# Reading an antibody interface with a Csx3 protein

We began with an antibody Fv whose heavy and light chains both rested against a bacterial CRISPR-associated protein of the Csx3 family.

The starting design: VH: EVQLVQSGAEVKKPGASVKVSCKASGYDFTDSTFHWVRQAPGQGLEWIGGISLFFRGTYYRRKFQGRVTMTADTSTSTVYMELSSLRSEDTAVYYCARSKGLFPRGRGGFQYWGQGTLVTVSS VL: DVQVTQSPSSLSASVGDRVTITCRSSQSLLSSSGINYLSWYLHKPGKAPQLLIYDASNRASGVPDRFSGSGSGTDFTLTISSLQPEDFATYYCLQSKSDDLTFGQGTKVEIK

The target: MVRFEVKELSEIDATLVEFEIVDGVLSVEEGFSIELPEVPFDKGVILSGRGPIWFYGRLLHAYHPSRWVAVFDPRLGAVVVASHWRGVSEGTVIPREKLR

Modelled complex:
């Protein structure tokens, strides 16, 4: 079971999509049957949560139309992995304190 | 207190380049987006482009693409705008402006402005 | 490209008058979050522009209560409830929703 929280980060013009795998195990069947949150694509999206690599693959593919997409790493912050806009560089690290 | 102090007036010939500086103080320089805006004599305000130090990106108005370069020096808290291939139409007062926590979109408005730099292009 | 057009281009007014300036956008400036990407500026010759209103209706820090902004989507209004001597200036709207930010052509407010 996956639970989502969606928060707006107005300062950096982004949507934070947080997920939790409640039972600690996500089957592939469940991972592809889950409805993903709808988010605006005219701004950034930051993905945060503990999950398998293939599930992050699905999330990144689904949110790729967004202006830019970042993935949160607890040691670094949110790393911009894809950008369709010159104003945000891929490889930018958004510090944790900006993700409130 | 936030201050933006720009470099002094410049007189240039057509075909030359100009580099205007904007020194920021009283604020975390890297947590900012800077914009450049000009006003030619008898004309309105015109946005040229911006540089996000937070996201390490630049964006230029299409009209200036290929003629403008925006850079920053974090050691001196200074942003620069260089405009090349100058024409008489580029005669204007050039302002730097700062928005906080906002991408190049300028949401939240340009709260802080430099004093302006007159660039005169004449033969 | 998003264009914004101000009306009127100029006006004459007396101290104490109520002044209304409009800004019309070629495309909606309303974000998916319900925020309008429009700001208003005051500009006097020889001085830097000054932010008055951001997000269509929010007064910037230090801006007097006589200034107010309203509107949403494509139609926006700046109102000065009682014009003061220091308010004779040129006013600009700025759209910041598109990648190319664009100012309106300006509205000059002159002494009658």
């Amino acid at each position: 079971m996956v639970r989502f929280e969606v928060k707006e980060l107005s300062e950096i013009d982004a949507t934070l999509v947080e997920f939790e795998i409640v039972d600690g195990v996500l089957s592939v069947e469940e991972g592809f049957s889950i409805e993903l949150p709808e988010v605006p694509f005219d701004k950034g999206v930051i993905l945060s949560g503990r999950g398998p690599i293939w599930f992050y693959g699905r999330l990144l593919h689904a949110y790729h139309p967004s202006r830019w997409v970042a993935v949160f790493d607890p040691r670094l912050g949110a790393v911009v992995v894809a950008s369709h806009w010159r104003g945000v560089s891929e490889g930018t690290v958004i510090p944790r304190e900006k993700l409130r | 207190e936030v201050q933006l102090v720009q470099s002094g007036a410049e007189v240039k010939k057509p075909g030359a380049s100009v580099k205007v500086s904007c020194k920021a103080s009283g604020y975390d320089f890297t947590d900012s987006t800077f914009h450049w805006v000009r006003q030619a004599p008898g004309q309105g305000l015109e946005w040229i482009g911006g540089i996000s130090l937070f996201f390490r990106g630049t964006y230029y108005r299409r009209k200036f693409q290929g003629r403008v370069t925006m850079t920053a020096d974090t050691s001196t808290s200074t942003v620069y705008m260089e405009l090349s291939s100058l024409r008489s139409e580029d005669t204007a007062v050039y302002y730097c402006a700062r928005s906080k926590g906002l991408f190049p979109r300028g949401r939240g408005g340009f709260q802080y402005w430099g004093q302006g730099t007159l660039v005169t292009v004449s033969s | 490209d998003v264009q914004v057009t101000q009306s009127p281009s100029s006006l004459s007014a007396s101290v104490g008058d109520r002044v209304t300036i409009t800004c019309r956008s070629s495309q909606s400036l309303l974000s998916s979050s319900g925020i309008n990407y429009l700001s208003w500026y005051l500009h006097k010759p020889g001085k830097a522009p000054q932010l008055l209103i951001y997000d269509a209706s929010n007064r910037a820090s230090g801006v007097p209560d006589r200034f107010s902004g309203s509107g949403s989507g494509t139609d926006f209004t700046l109102t000065i409830s009682s014009l003061q001597p220091e308010d004779f200036a040129t006013y600009y709207c700025l759209q910041s929703k598109s990648d190319d930010l664009t100012f309106g052509q300006g509205t000059k407010v002159e002494i009658k």

All structures and binding effects here came from prediction, not measurement. Residues were numbered sequentially along each chain, not by an antibody scheme.

In CDR-H2, heavy Phe54 lay against target Ile94, Pro95 and Lys98, and heavy Phe55 against target Trp68 and Val88. Heavy CDR-H3 reached target Ile12, Asp13 and Trp85. Light Ser33 hydrogen-bonded to target Glu8 and Lys43, while light Asp99 formed a salt bridge with target Arg67. This design was our first lead.

## 1. Heavy Arg56Leu

Once heavy Arg56Leu was introduced, the predicted interaction weakened sharply. The arginine had hydrogen-bonded to target Ser89 through its backbone and to the backbone of target Gly91 through its side chain. Leucine's side chain cannot donate such a bond, which may have mattered, but the variant could not be placed reliably.

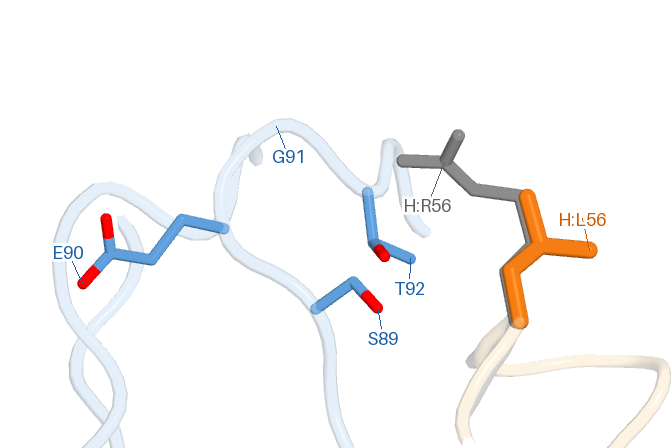
Heavy Arg56Leu near target Ser89 and Gly91, with the old side chain gray, the new one orange and target residues blue. In every panel, a dashed line is a polar contact in that particular model; a bond that most other predictions lack is treated as absent in the text.

## 2. Heavy Phe103Tyr

The heavy Phe103Tyr variant showed essentially unchanged predicted binding, so we kept the starting design. With its added hydroxyl, the ring left target Ile12 and Asp13 for Glu11, apparently an even trade.

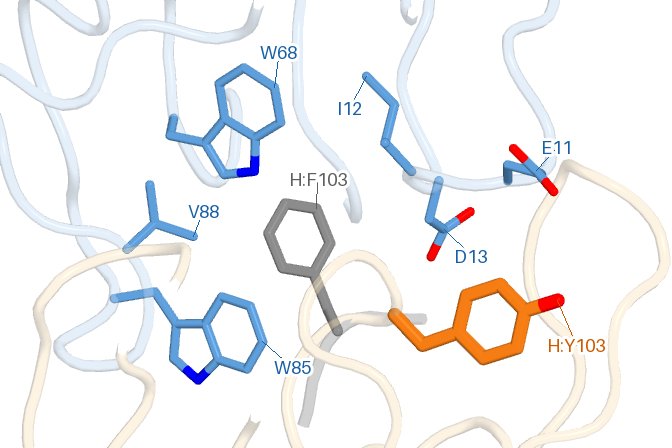
Heavy Phe103Tyr with target Glu11, Ile12 and Asp13.

## 3. Heavy Phe103Tyr and Pro104Thr

For heavy Phe103Tyr with Pro104Thr, computed binding was higher, and this became the current lead. The tyrosine again met target Glu11, and threonine lay against target Trp85 as proline had. Since the tyrosine alone had been neutral, the gain pointed to threonine, at least in this pairing. Perhaps it let the loop settle differently; the contacts offered no clear reason.

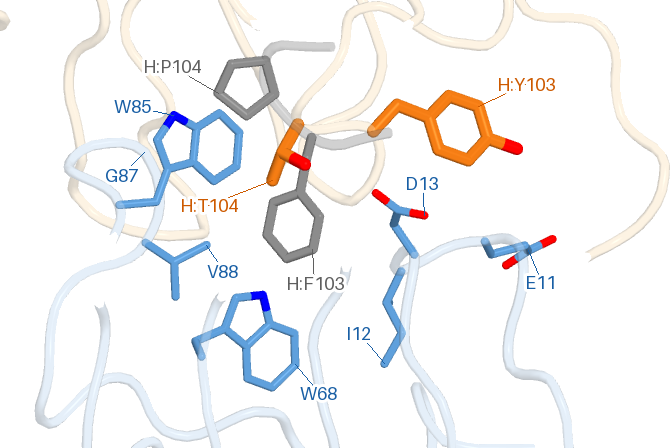
Heavy Phe103Tyr and Pro104Thr with target Glu11, Ile12, Asp13 and Trp85.

## 4. Heavy Tyr59Arg and Tyr103Phe

Predicted binding, given heavy Tyr59Arg and Tyr103Phe, dropped below that of the current lead. Arginine kept the tyrosine's contacts with target Trp85 and Gly87, while the restored phenylalanine touched target Ser10 as well as Glu11. A positive charge near target Arg86 may have been unwelcome, but neither mutation was tested alone on this lead.

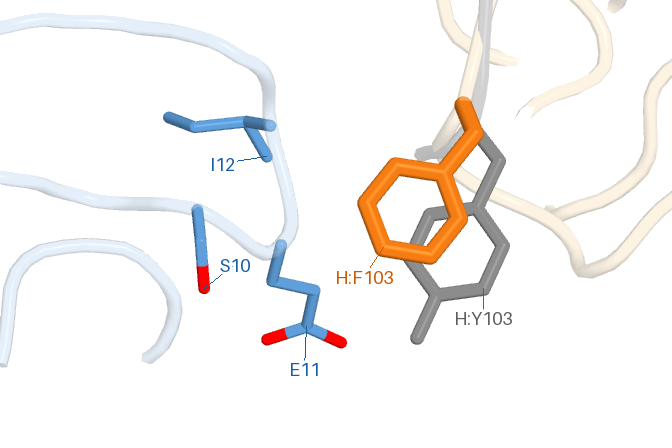
Heavy Tyr103Phe with target Ser10, Glu11 and Ile12.

## 5. Heavy Phe55Glu

The heavy Phe55Glu variant's engagement with the target was predicted to fade severely. In the current lead, the ring sat against target Val88 and Ile94, while its backbone bonded to target Ser89 and Thr92. No trustworthy arrangement emerged for glutamate, whose charge probably suited this hydrophobic patch poorly.

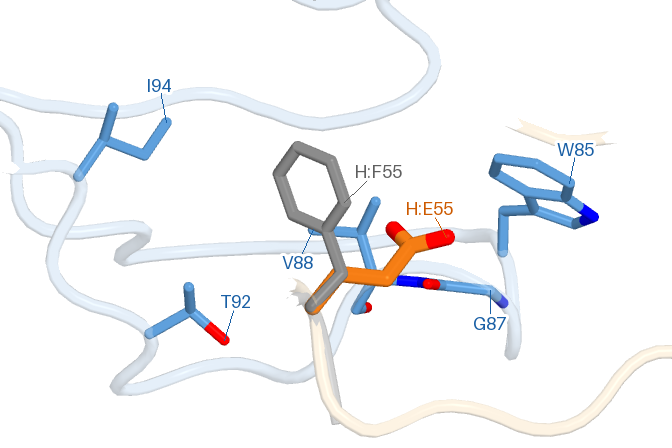
Heavy Phe55Glu, laid onto the earlier design's pose, with target Val88, Thr92 and Ile94.

## 6. Light Ser33Trp

Light Ser33Trp sent predicted affinity far down. This small CDR-L1 residue had been tucked against target Glu8. A bulky indole plausibly had no room there, although the modelled complex was too uncertain to confirm it.

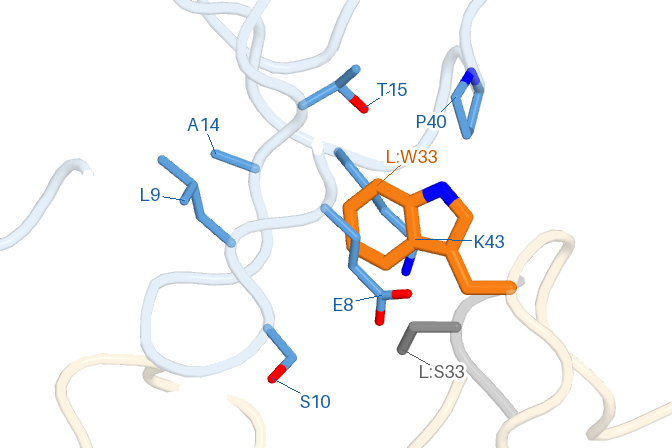
Light Ser33Trp with target Glu8, Pro40 and Lys43.

## 7. Heavy Tyr59His

With heavy Tyr59His in place, the modelled interaction persisted about as before, and the current lead stayed. Tyrosine had touched target Trp85 and Gly87; histidine kept the Trp85 contact and added a hydrogen bond to it. Meanwhile, heavy Tyr103 moved toward target Asp13 and Trp68, and other CDR-H3 contacts disappeared, so gains and losses may have cancelled.

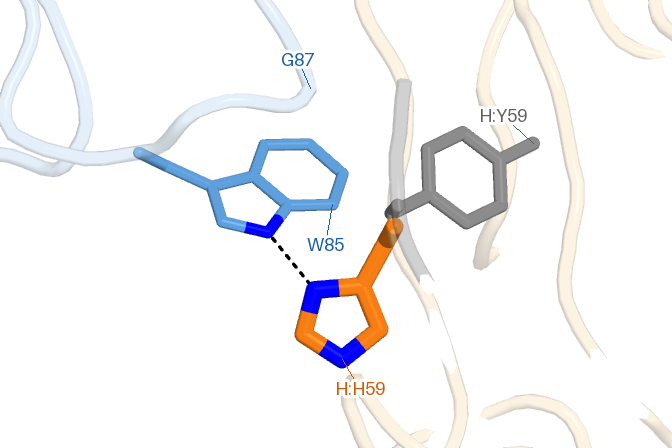
Heavy Tyr59His with target Trp85 and Gly87.

## 8. Heavy Asp31Ser

The heavy Asp31Ser variant showed poorer predicted binding. This CDR-H1 aspartate had formed a salt bridge with target Lys98, which neutral serine could not replace. That was the likely cost, though the variant's position on the target remained uncertain.

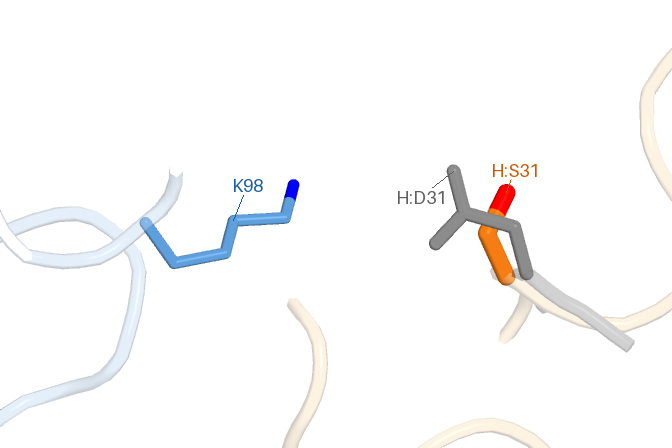
Heavy Asp31Ser with target Lys98.

## 9. Heavy Arg105Pro

For heavy Arg105Pro, predicted binding was higher, and the mutation joined the current lead. Arginine had made a salt bridge with target Asp13 and a hydrogen bond to the backbone of target Asp42, but it also sat near the positive target Arg67. Proline gave up those bonds and leaned on target Trp85. Less repulsion, and perhaps a stiffer loop, may have outweighed the loss.

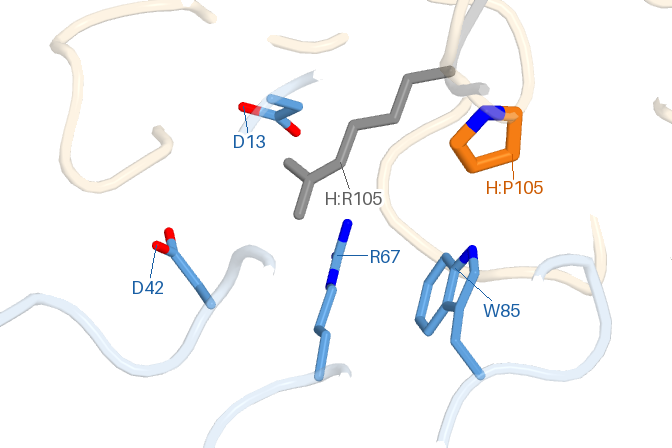
Heavy Arg105Pro with target Asp13, Asp42, Arg67 and Trp85.

## 10. Light Asp99Trp

Computed binding, given light Asp99Trp, dropped steeply. By now, this CDR-L3 aspartate held target Arg86 through a salt bridge and hydrogen bonds, besides touching target Trp85. Tryptophan retained only the Trp85 contact, suggesting that aromatic bulk was no substitute for that polar network.

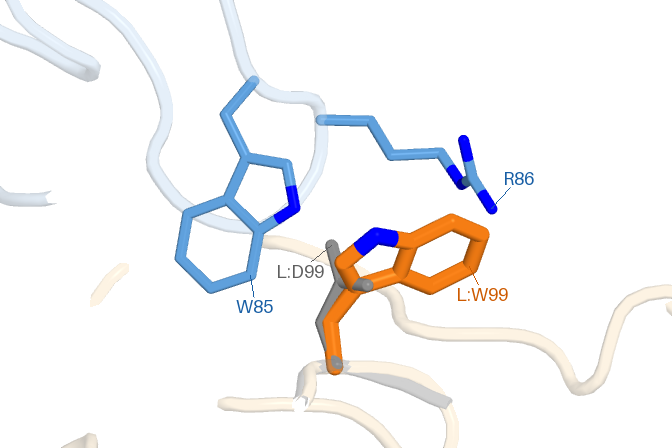
Light Asp99Trp with target Trp85 and Arg86, the old binder laid onto the new pose.

## 11. Heavy Leu102Asn and light Lys97Leu

With heavy Leu102Asn and light Lys97Leu, engagement was predicted to remain roughly steady, and neither was kept. Heavy Leu102 had touched target Glu11 and Lys98; asparagine lost the latter but hydrogen-bonded to Glu11. Light residue 97 bonded to target Arg67 through its backbone, which leucine did just as lysine had.

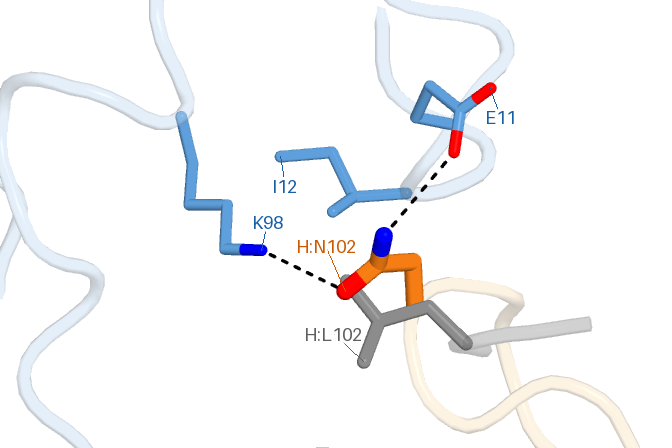
Heavy Leu102Asn with target Glu11, Ile12 and Lys98.

## 12. Heavy Phe54Ser

Once heavy Phe54Ser was introduced, the predicted interaction weakened. The ring had spanned target Ile12, Ile94, Pro95 and Lys98, whereas serine only grazed target Thr92 and Lys98. It was probably too small and polar to cover this largely nonpolar surface.

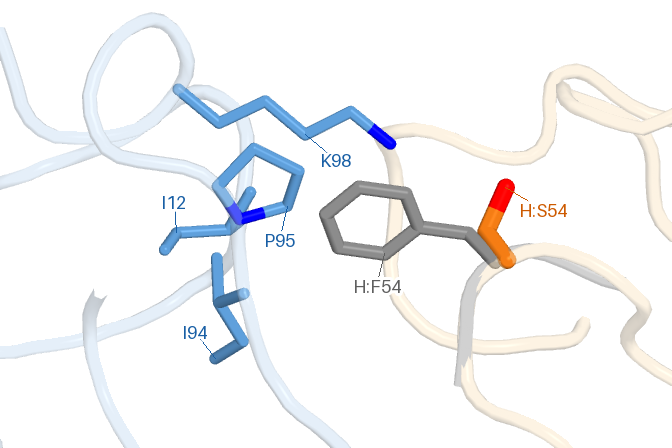
Heavy Phe54Ser with target Ile12, Ile94, Pro95 and Lys98.

## 13. Light Ser33Val and Ser98Asp

The variant carrying light Ser33Val and Ser98Asp showed poorer computed binding. Valine lost serine's hydrogen bonds to target Glu8 and Lys43. At light position 98, a faint contact with target Trp85 gave way to a salt bridge with target Arg67, while light Tyr37 lost its bond to target Asp13. The missing hydrogen bonds may have dominated, but we could not separate the two mutations.

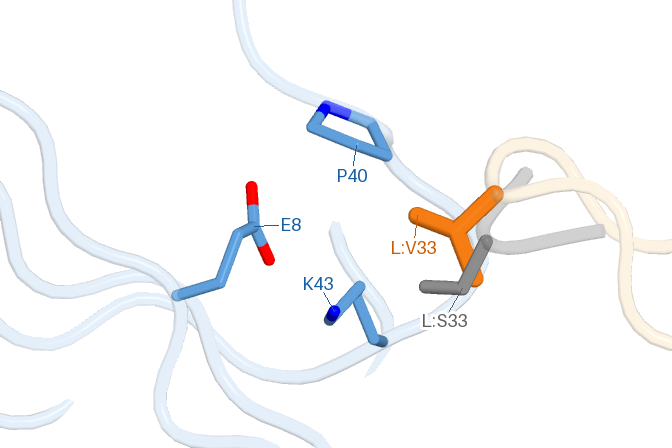
Light Ser33Val with target Glu8, Pro40 and Lys43.

## 14. Light Ser31Gly

For light Ser31Gly, modelled binding was higher, and this variant became the current lead. Serine and glycine alike merely brushed target Asp42, so the cause probably lay elsewhere. Light Ser32 traded earlier contacts for a hydrogen bond to the backbone of target Phe41, light Ser33 lost its bond to target Lys43, and heavy Arg107 gained a salt bridge with target Asp13. Glycine's flexibility may have allowed this resettling.

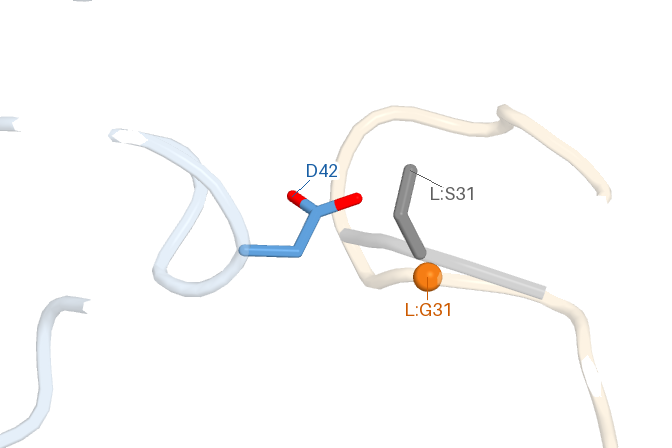
Light Ser31Gly with target Asp42, the old binder laid onto the new pose.

## 15. Heavy Arg107Asn

Predicted binding, given heavy Arg107Asn, stayed about level, and the current lead stood. The salt bridge with target Asp13 became a hydrogen bond, and heavy Asp31 no longer sat close to the like-charged target Glu11, which may have compensated.

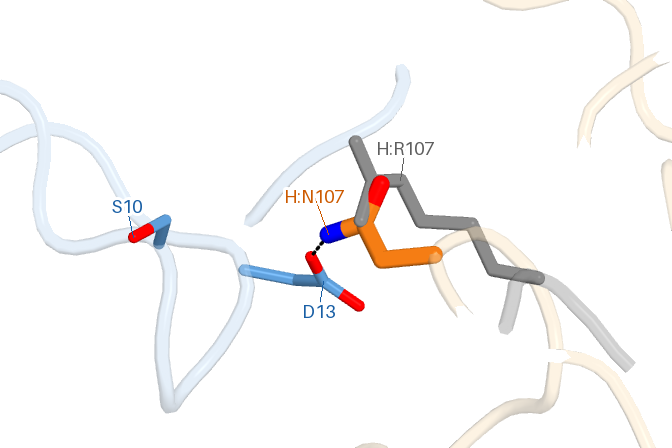
Heavy Arg107Asn with target Ser10 and Asp13.

## What the predictions favored

The best design was variant 14, carrying heavy Phe103Tyr, Pro104Thr and Arg105Pro with light Ser31Gly. It was predicted to bind far better than the start, through a confidently modelled interface.

The final design: VH: EVQLVQSGAEVKKPGASVKVSCKASGYDFTDSTFHWVRQAPGQGLEWIGGISLFFRGTYYRRKFQGRVTMTADTSTSTVYMELSSLRSEDTAVYYCARSKGLYTPGRGGFQYWGQGTLVTVSS VL: DVQVTQSPSSLSASVGDRVTITCRSSQSLLGSSGINYLSWYLHKPGKAPQLLIYDASNRASGVPDRFSGSGSGTDFTLTISSLQPEDFATYYCLQSKSDDLTFGQGTKVEIK

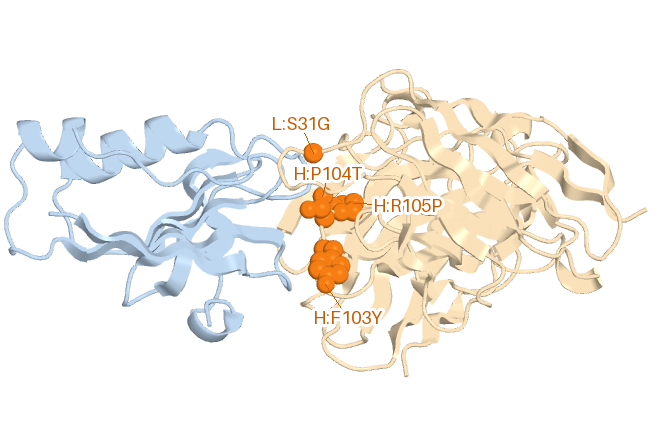
The final complex, with the target pale blue, the binder pale orange and side chains that differ from the start as orange spheres.

So what did this target want? The predictions favored large hydrophobic rings at heavy 54 and 55, over target Val88, Ile94 and Pro95. They favored aspartates at heavy 31 and light 99, facing target Lys98 and Arg86, along with arginine at heavy 56 and a small polar residue at light 33.

The gains came with threonine and proline at heavy 104 and 105, beside target Trp85, and glycine at light 31. In the final model, that threonine also hydrogen-bonded to target Asp13 and Arg67. There was latitude at heavy 59 for histidine, at heavy 103 for either ring tried, and at heavy 107 for asparagine.

The predictions argued against charged or small polar side chains on the hydrophobic patch, against tryptophan at light 33 or 99 and, more tentatively, against positive charge at heavy 59 or 105, near the target's own arginines.